Engineer: What is the target?

Analyst: The NAD-binding domain of a gammaproteobacterial aspartate/homoserine dehydrogenase family protein. The site is mostly helical, with glutamates beside a hydrophobic patch. Every structure and binding effect here is computed, not measured.

Engineer: The target sequence: MADDTVNGDIRVALVGLGEIGELFAEMLLEQTQVKNAPVKIVAVADRHLDSPIALGFAQNNIPVFEDALDLVDLGDKVDIIFNLTENPSVDVSMNLRLMKNKNRHTVIVPVMVAKLLQVFFAD

The starting 92-residue minibinder: LKKEIKEFKKEFKKLSKKERVKEVVKFFQKLAKRIYFEDKEILEYLSKRDRKAFFELFEKIKDAPYEDPSFYHQVRAIRLSKILIKILEALQ

Does L57->V + R76->F + K82->N improve the binder's grip?

Analyst: No, predicted binding declines sharply, and no reliable complex emerges. Binder L57 only grazes the target, but R76 pairs with target E26 and E30, and K82 with target E22. Neutral replacements cannot form those salt bridges, a likely cost.

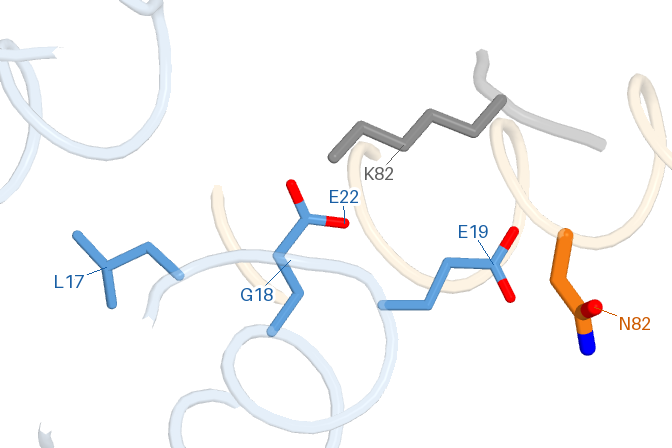
K82->N on the starting pose near target E19 and E22, with the old side chain gray, the new orange and target residues blue. Here and below, any dashes link polar atoms that lie close in one sampled model; the text goes by what most predictions agree on, which may be fewer bonds.

Engineer: Does V75->L + R76->Y improve recognition?

Analyst: No, predicted recognition is far worse, with no dependable placement. V75 sits against target E26 and I53, where leucine may crowd, and tyrosine lacks R76's charge.

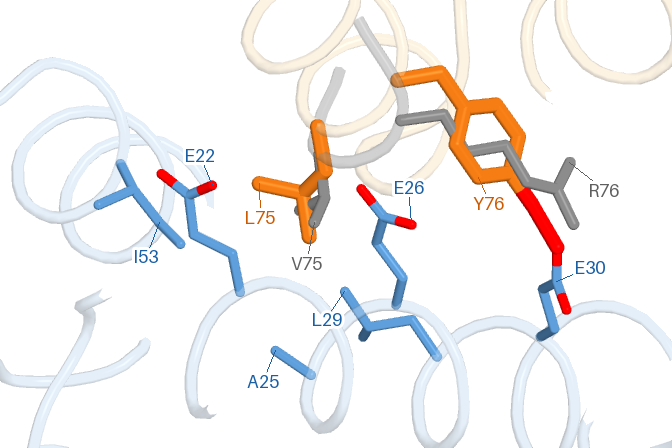
V75->L + R76->Y near target E26, E30 and I53.

Engineer: Is binding diminished by F71->M + K82->D?

Analyst: Yes, greatly in the prediction, and the docking is uncertain. F71's ring covers target L29, G56, F57 and N60. Flexible methionine may fit less snugly, while aspartate could repel target E22.

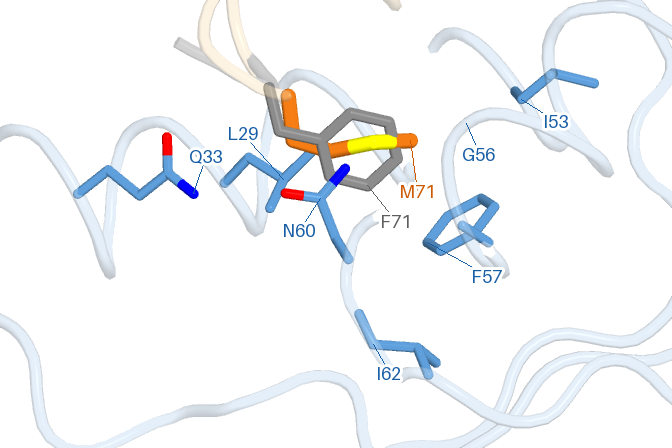
F71->M near target L29, G56, F57 and N60.

Engineer: How does F12->M + L57->F + F71->A change engagement?

Analyst: Predicted engagement weakens severely, leaving no trustworthy arrangement. Alanine probably leaves F71's patch bare, though replacing F12, which touches target P52, or enlarging binder L57 may contribute.

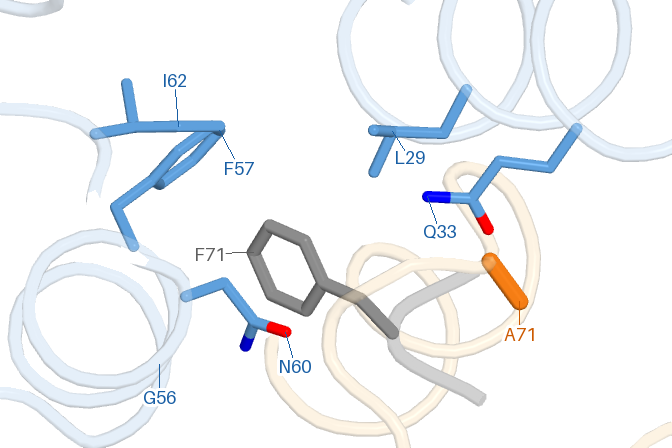
F71->A on the starting pose near target L29, G56 and F57.

Engineer: Would I regret ordering F12->Y + Y72->K + R79->A?

Analyst: Probably: predicted binding is far worse, with no settled fit. Y72 lies against target L29, Q33 and V34, and R79 runs along target E22 and L23 while pairing with E26. Losing both a ring and a salt bridge plausibly outweighs F12's added hydroxyl.

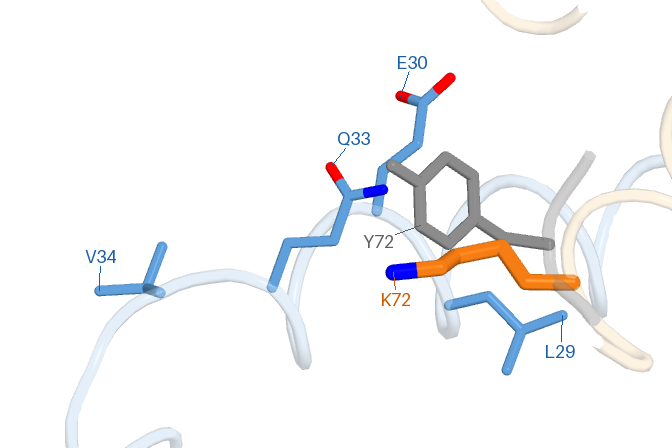
Y72->K near target L29, Q33 and V34.

Engineer: Does V24->Y + S70->V improve on the starting design?

Analyst: Yes, predicted binding improves greatly, making this the incumbent. Position 24, in the binder's second helix, still meets target P52, and aromatic rings stack well on proline. Loop position 70 still skims target Q33, and binder V21 gains target Q59. The ring is a plausible cause, but neither swap is tested alone.

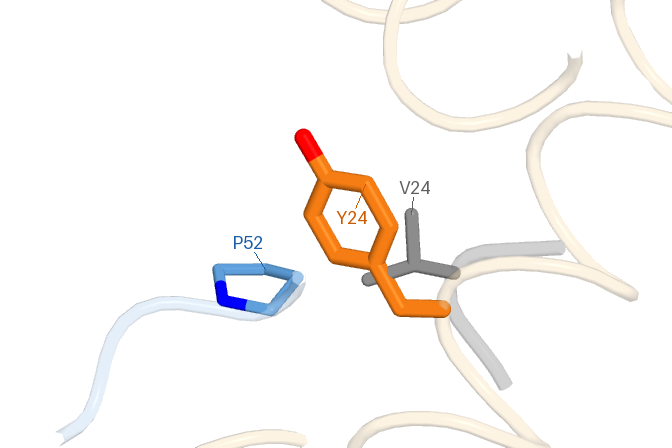
V24->Y beside target P52.

Engineer: Does L57->M + Q74->R + V75->I improve recognition?

Analyst: No, predicted recognition falls far below the incumbent's. M57 loses a faint contact, and R74 merely brushes target Q59 and N60. I75 trades target E22 for L29 and F57, while binder K17 loses its backbone hydrogen bond to Q59. These shifts don't clearly explain so large a drop.

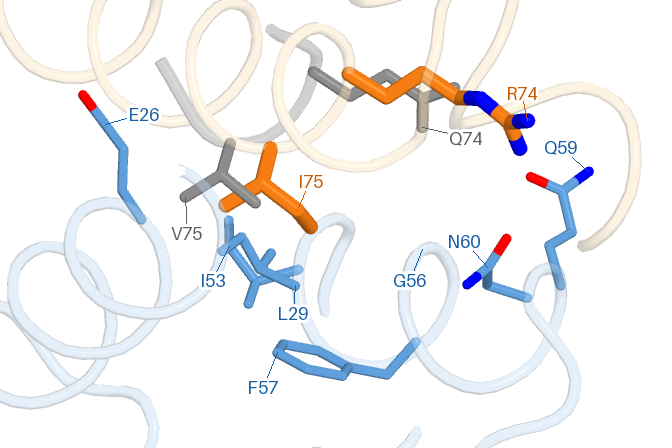
Q74->R + V75->I near target L29, I53, F57 and N60.

Engineer: Is binding diminished by Y24->I + Y72->K + K82->R?

Analyst: Yes, heavily, by prediction. I24 still touches target P52, but K72 loses target Q33 and binder R20 leaves target L55. R82 keeps the E22 salt bridge and reaches further, and binder Q74 gains a hydrogen bond to target N60. Those gains apparently cannot replace two rings.

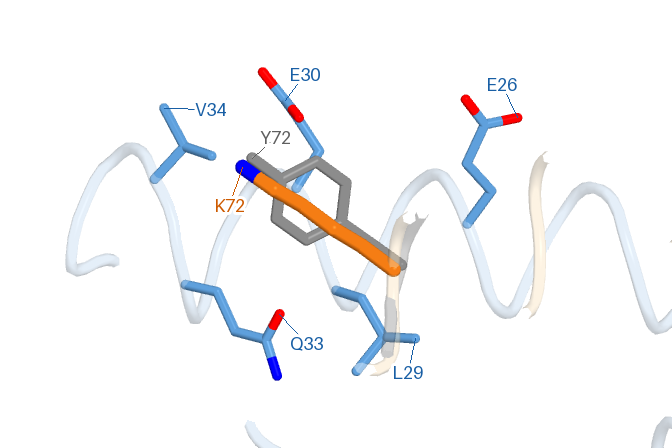
Y72->K near target L29, Q33 and V34.

Engineer: How does F71->L + Y72->F change engagement?

Analyst: Modelled engagement is much weaker. Both positions keep all their target neighbours, so the contacts don't explain it. Perhaps leucine covers target G56 less well than a flat ring.

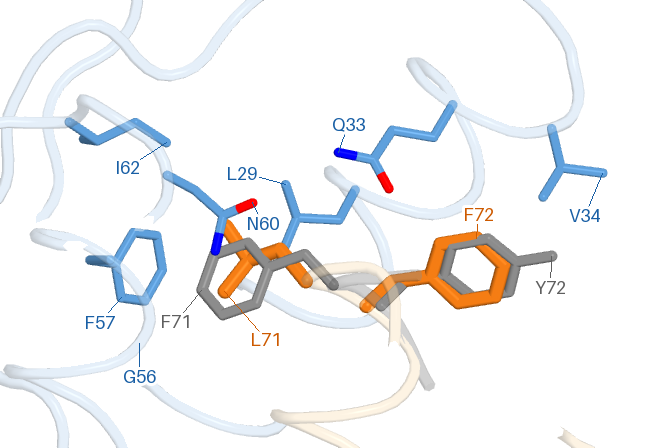
F71->L + Y72->F near target L29, V34, G56 and F57.

Engineer: Would I regret ordering R20->K + Y24->V?

Analyst: Probably, as expected binding drops steeply. The new residues still meet target L55 and P52 respectively, but binder K17 loses its salt bridge to target D50. The result fits a preference for tyrosine at 24, though R20->K shares the suspicion.

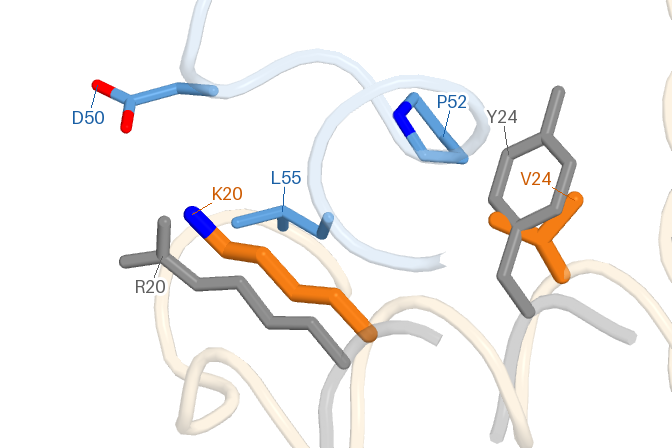
R20->K + Y24->V near target D50, P52 and L55.

Engineer: Does R76->H + R79->K bind better than the incumbent?

Analyst: No, predicted binding is far poorer, with no credible docking. Both arginines pair with target E26. Histidine is shorter and mostly neutral, and lysine keeps the charge but lacks arginine's broad hydrogen-bonding tip, so shape may matter too.

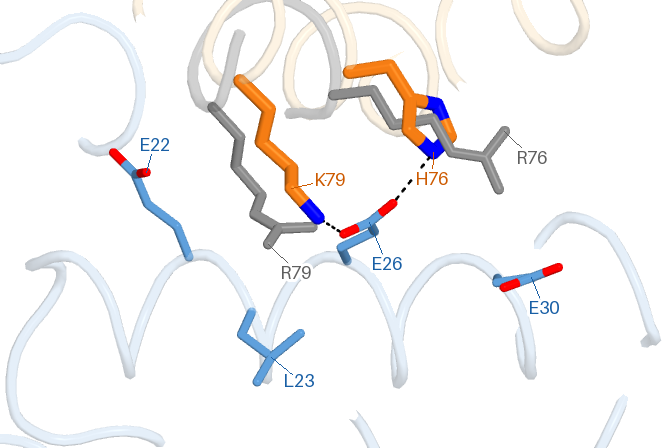
R76->H + R79->K near target E22, E26 and E30.

Engineer: Does L57->F + R76->N improve recognition?

Analyst: No, computed recognition worsens greatly and the placement becomes unreliable. Short, neutral asparagine cannot replace R76's salt bridges to target E26 and E30, and a ring at binder 57 might crowd that area.

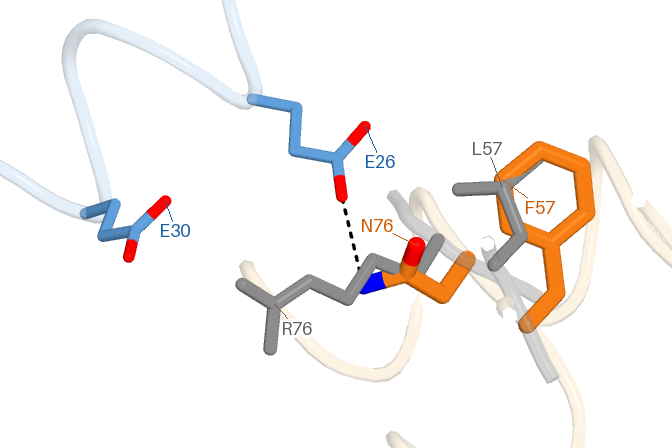
L57->F + R76->N near target E26 and E30.

Engineer: Is binding diminished by K17->L + F71->M + R76->E?

Analyst: Yes, the predicted loss is large, with no convincing complex. Leucine cannot pair with target D50, methionine removes the ring over target G56, and glutamate would face target E26 and E30. Any of these could hurt.

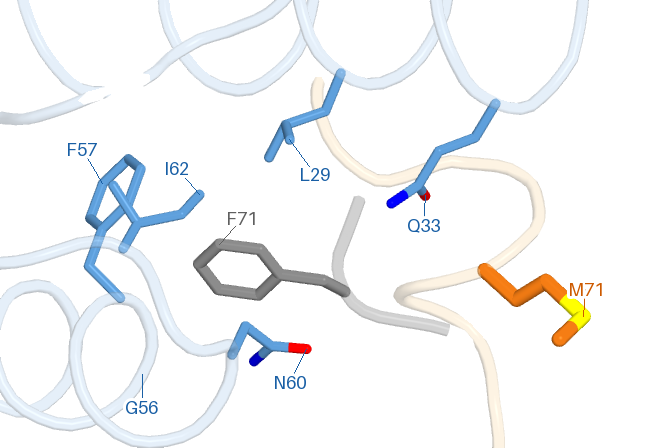
F71->M on the incumbent's pose near target L29, G56 and F57.

Engineer: How does V21->P + Y72->F + I83->K change engagement?

Analyst: It strengthens predicted engagement and becomes the incumbent. K83 forms a salt bridge to target E19, where isoleucine had no lasting contact. F72 adds target E26 and E30 and a backbone hydrogen bond to Q33, while P21 keeps target L55, G56 and Q59 but releases P52. The gains apparently outweigh binder K17 losing its contacts and binder E56 nearing target E30. Credit cannot be divided, but F72's success in this company suggests F71->L caused the earlier drop.

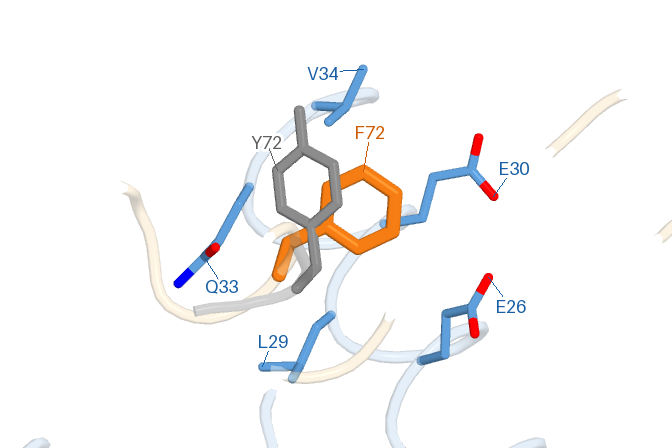
Y72->F near target E26, L29, E30, Q33 and V34.

Engineer: Would I regret ordering S47->G + F71->Y?

Analyst: Probably, since predicted binding worsens. Y71 keeps its neighbours and adds hydrogen bonds involving target Q33, I53 and F57, but binder K83 loses target E19. Burying a hydroxyl may be costly, or glycine may loosen the binder loop at 47, which has no stable target contact either way.

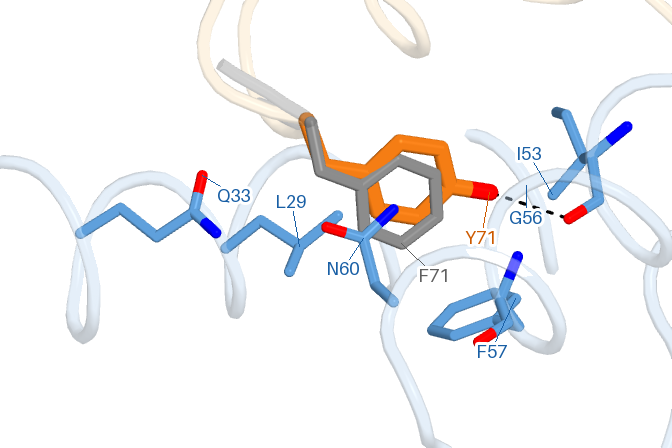
F71->Y near target Q33, I53 and F57.

Engineer: Does E19->G + R20->E improve on the incumbent?

Analyst: Yes, predicted binding improves, and both swaps stay. Binder E19 lay against target D50 and L55, and glycine probably relieves repulsion from D50 while only grazing P52 and L55. Binder R20 had no persistent partner by now, whereas E20 hydrogen-bonds to target Q59. Either swap could be responsible.

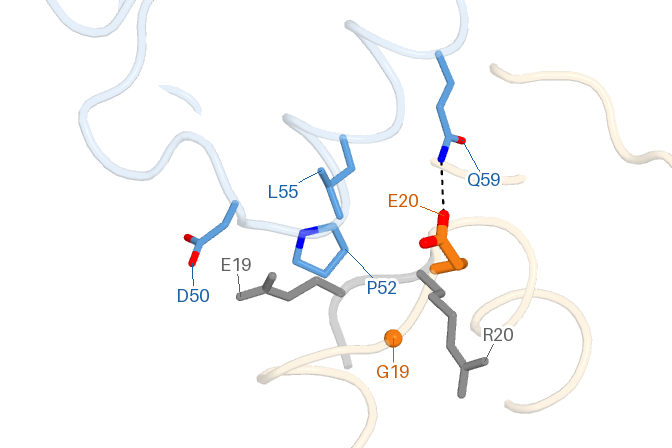
E19->G + R20->E near target D50, P52, L55 and Q59.

Engineer: Which design is best overall?

Analyst: That mutant, predicted to bind far better than the start, with a confidently modelled interface. It carries E19->G + R20->E + V21->P + V24->Y + S70->V + Y72->F + I83->K.

Its sequence: LKKEIKEFKKEFKKLSKKGEPKEYVKFFQKLAKRIYFEDKEILEYLSKRDRKAFFELFEKIKDAPYEDPVFFHQVRAIRLSKKLIKILEALQ

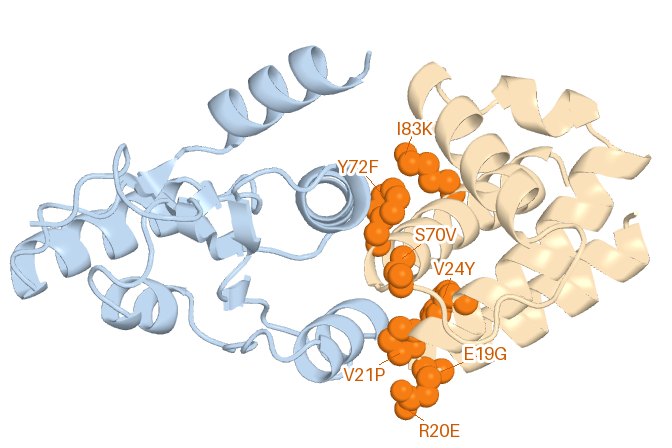
The final complex, with the target pale blue, the binder pale orange and side chains changed from the start as orange spheres.

Engineer: What does this target want from a binder?

Analyst: The predictions favor a fifth helix with two kinds of chemistry. Hydrophobic F71, F72, V75 and I78 cover the target's patch of L29, V34, P52, I53, G56 and F57. Positive side chains meet its glutamates: R76 and R79 at E26, K82 at E22, and K83 at E19. Nearby, the favored binder has Y24 against target P52, P21 against target L55 and G56, and a hydrogen-bond partner for target Q59 at position 20.

They disfavor replacing binder F71, R76 or R79, enlarging V75, losing the rings at 24 or 72, and putting acids beside target E22, E26 or D50. Every mutant combines swaps, so these preferences remain inferences.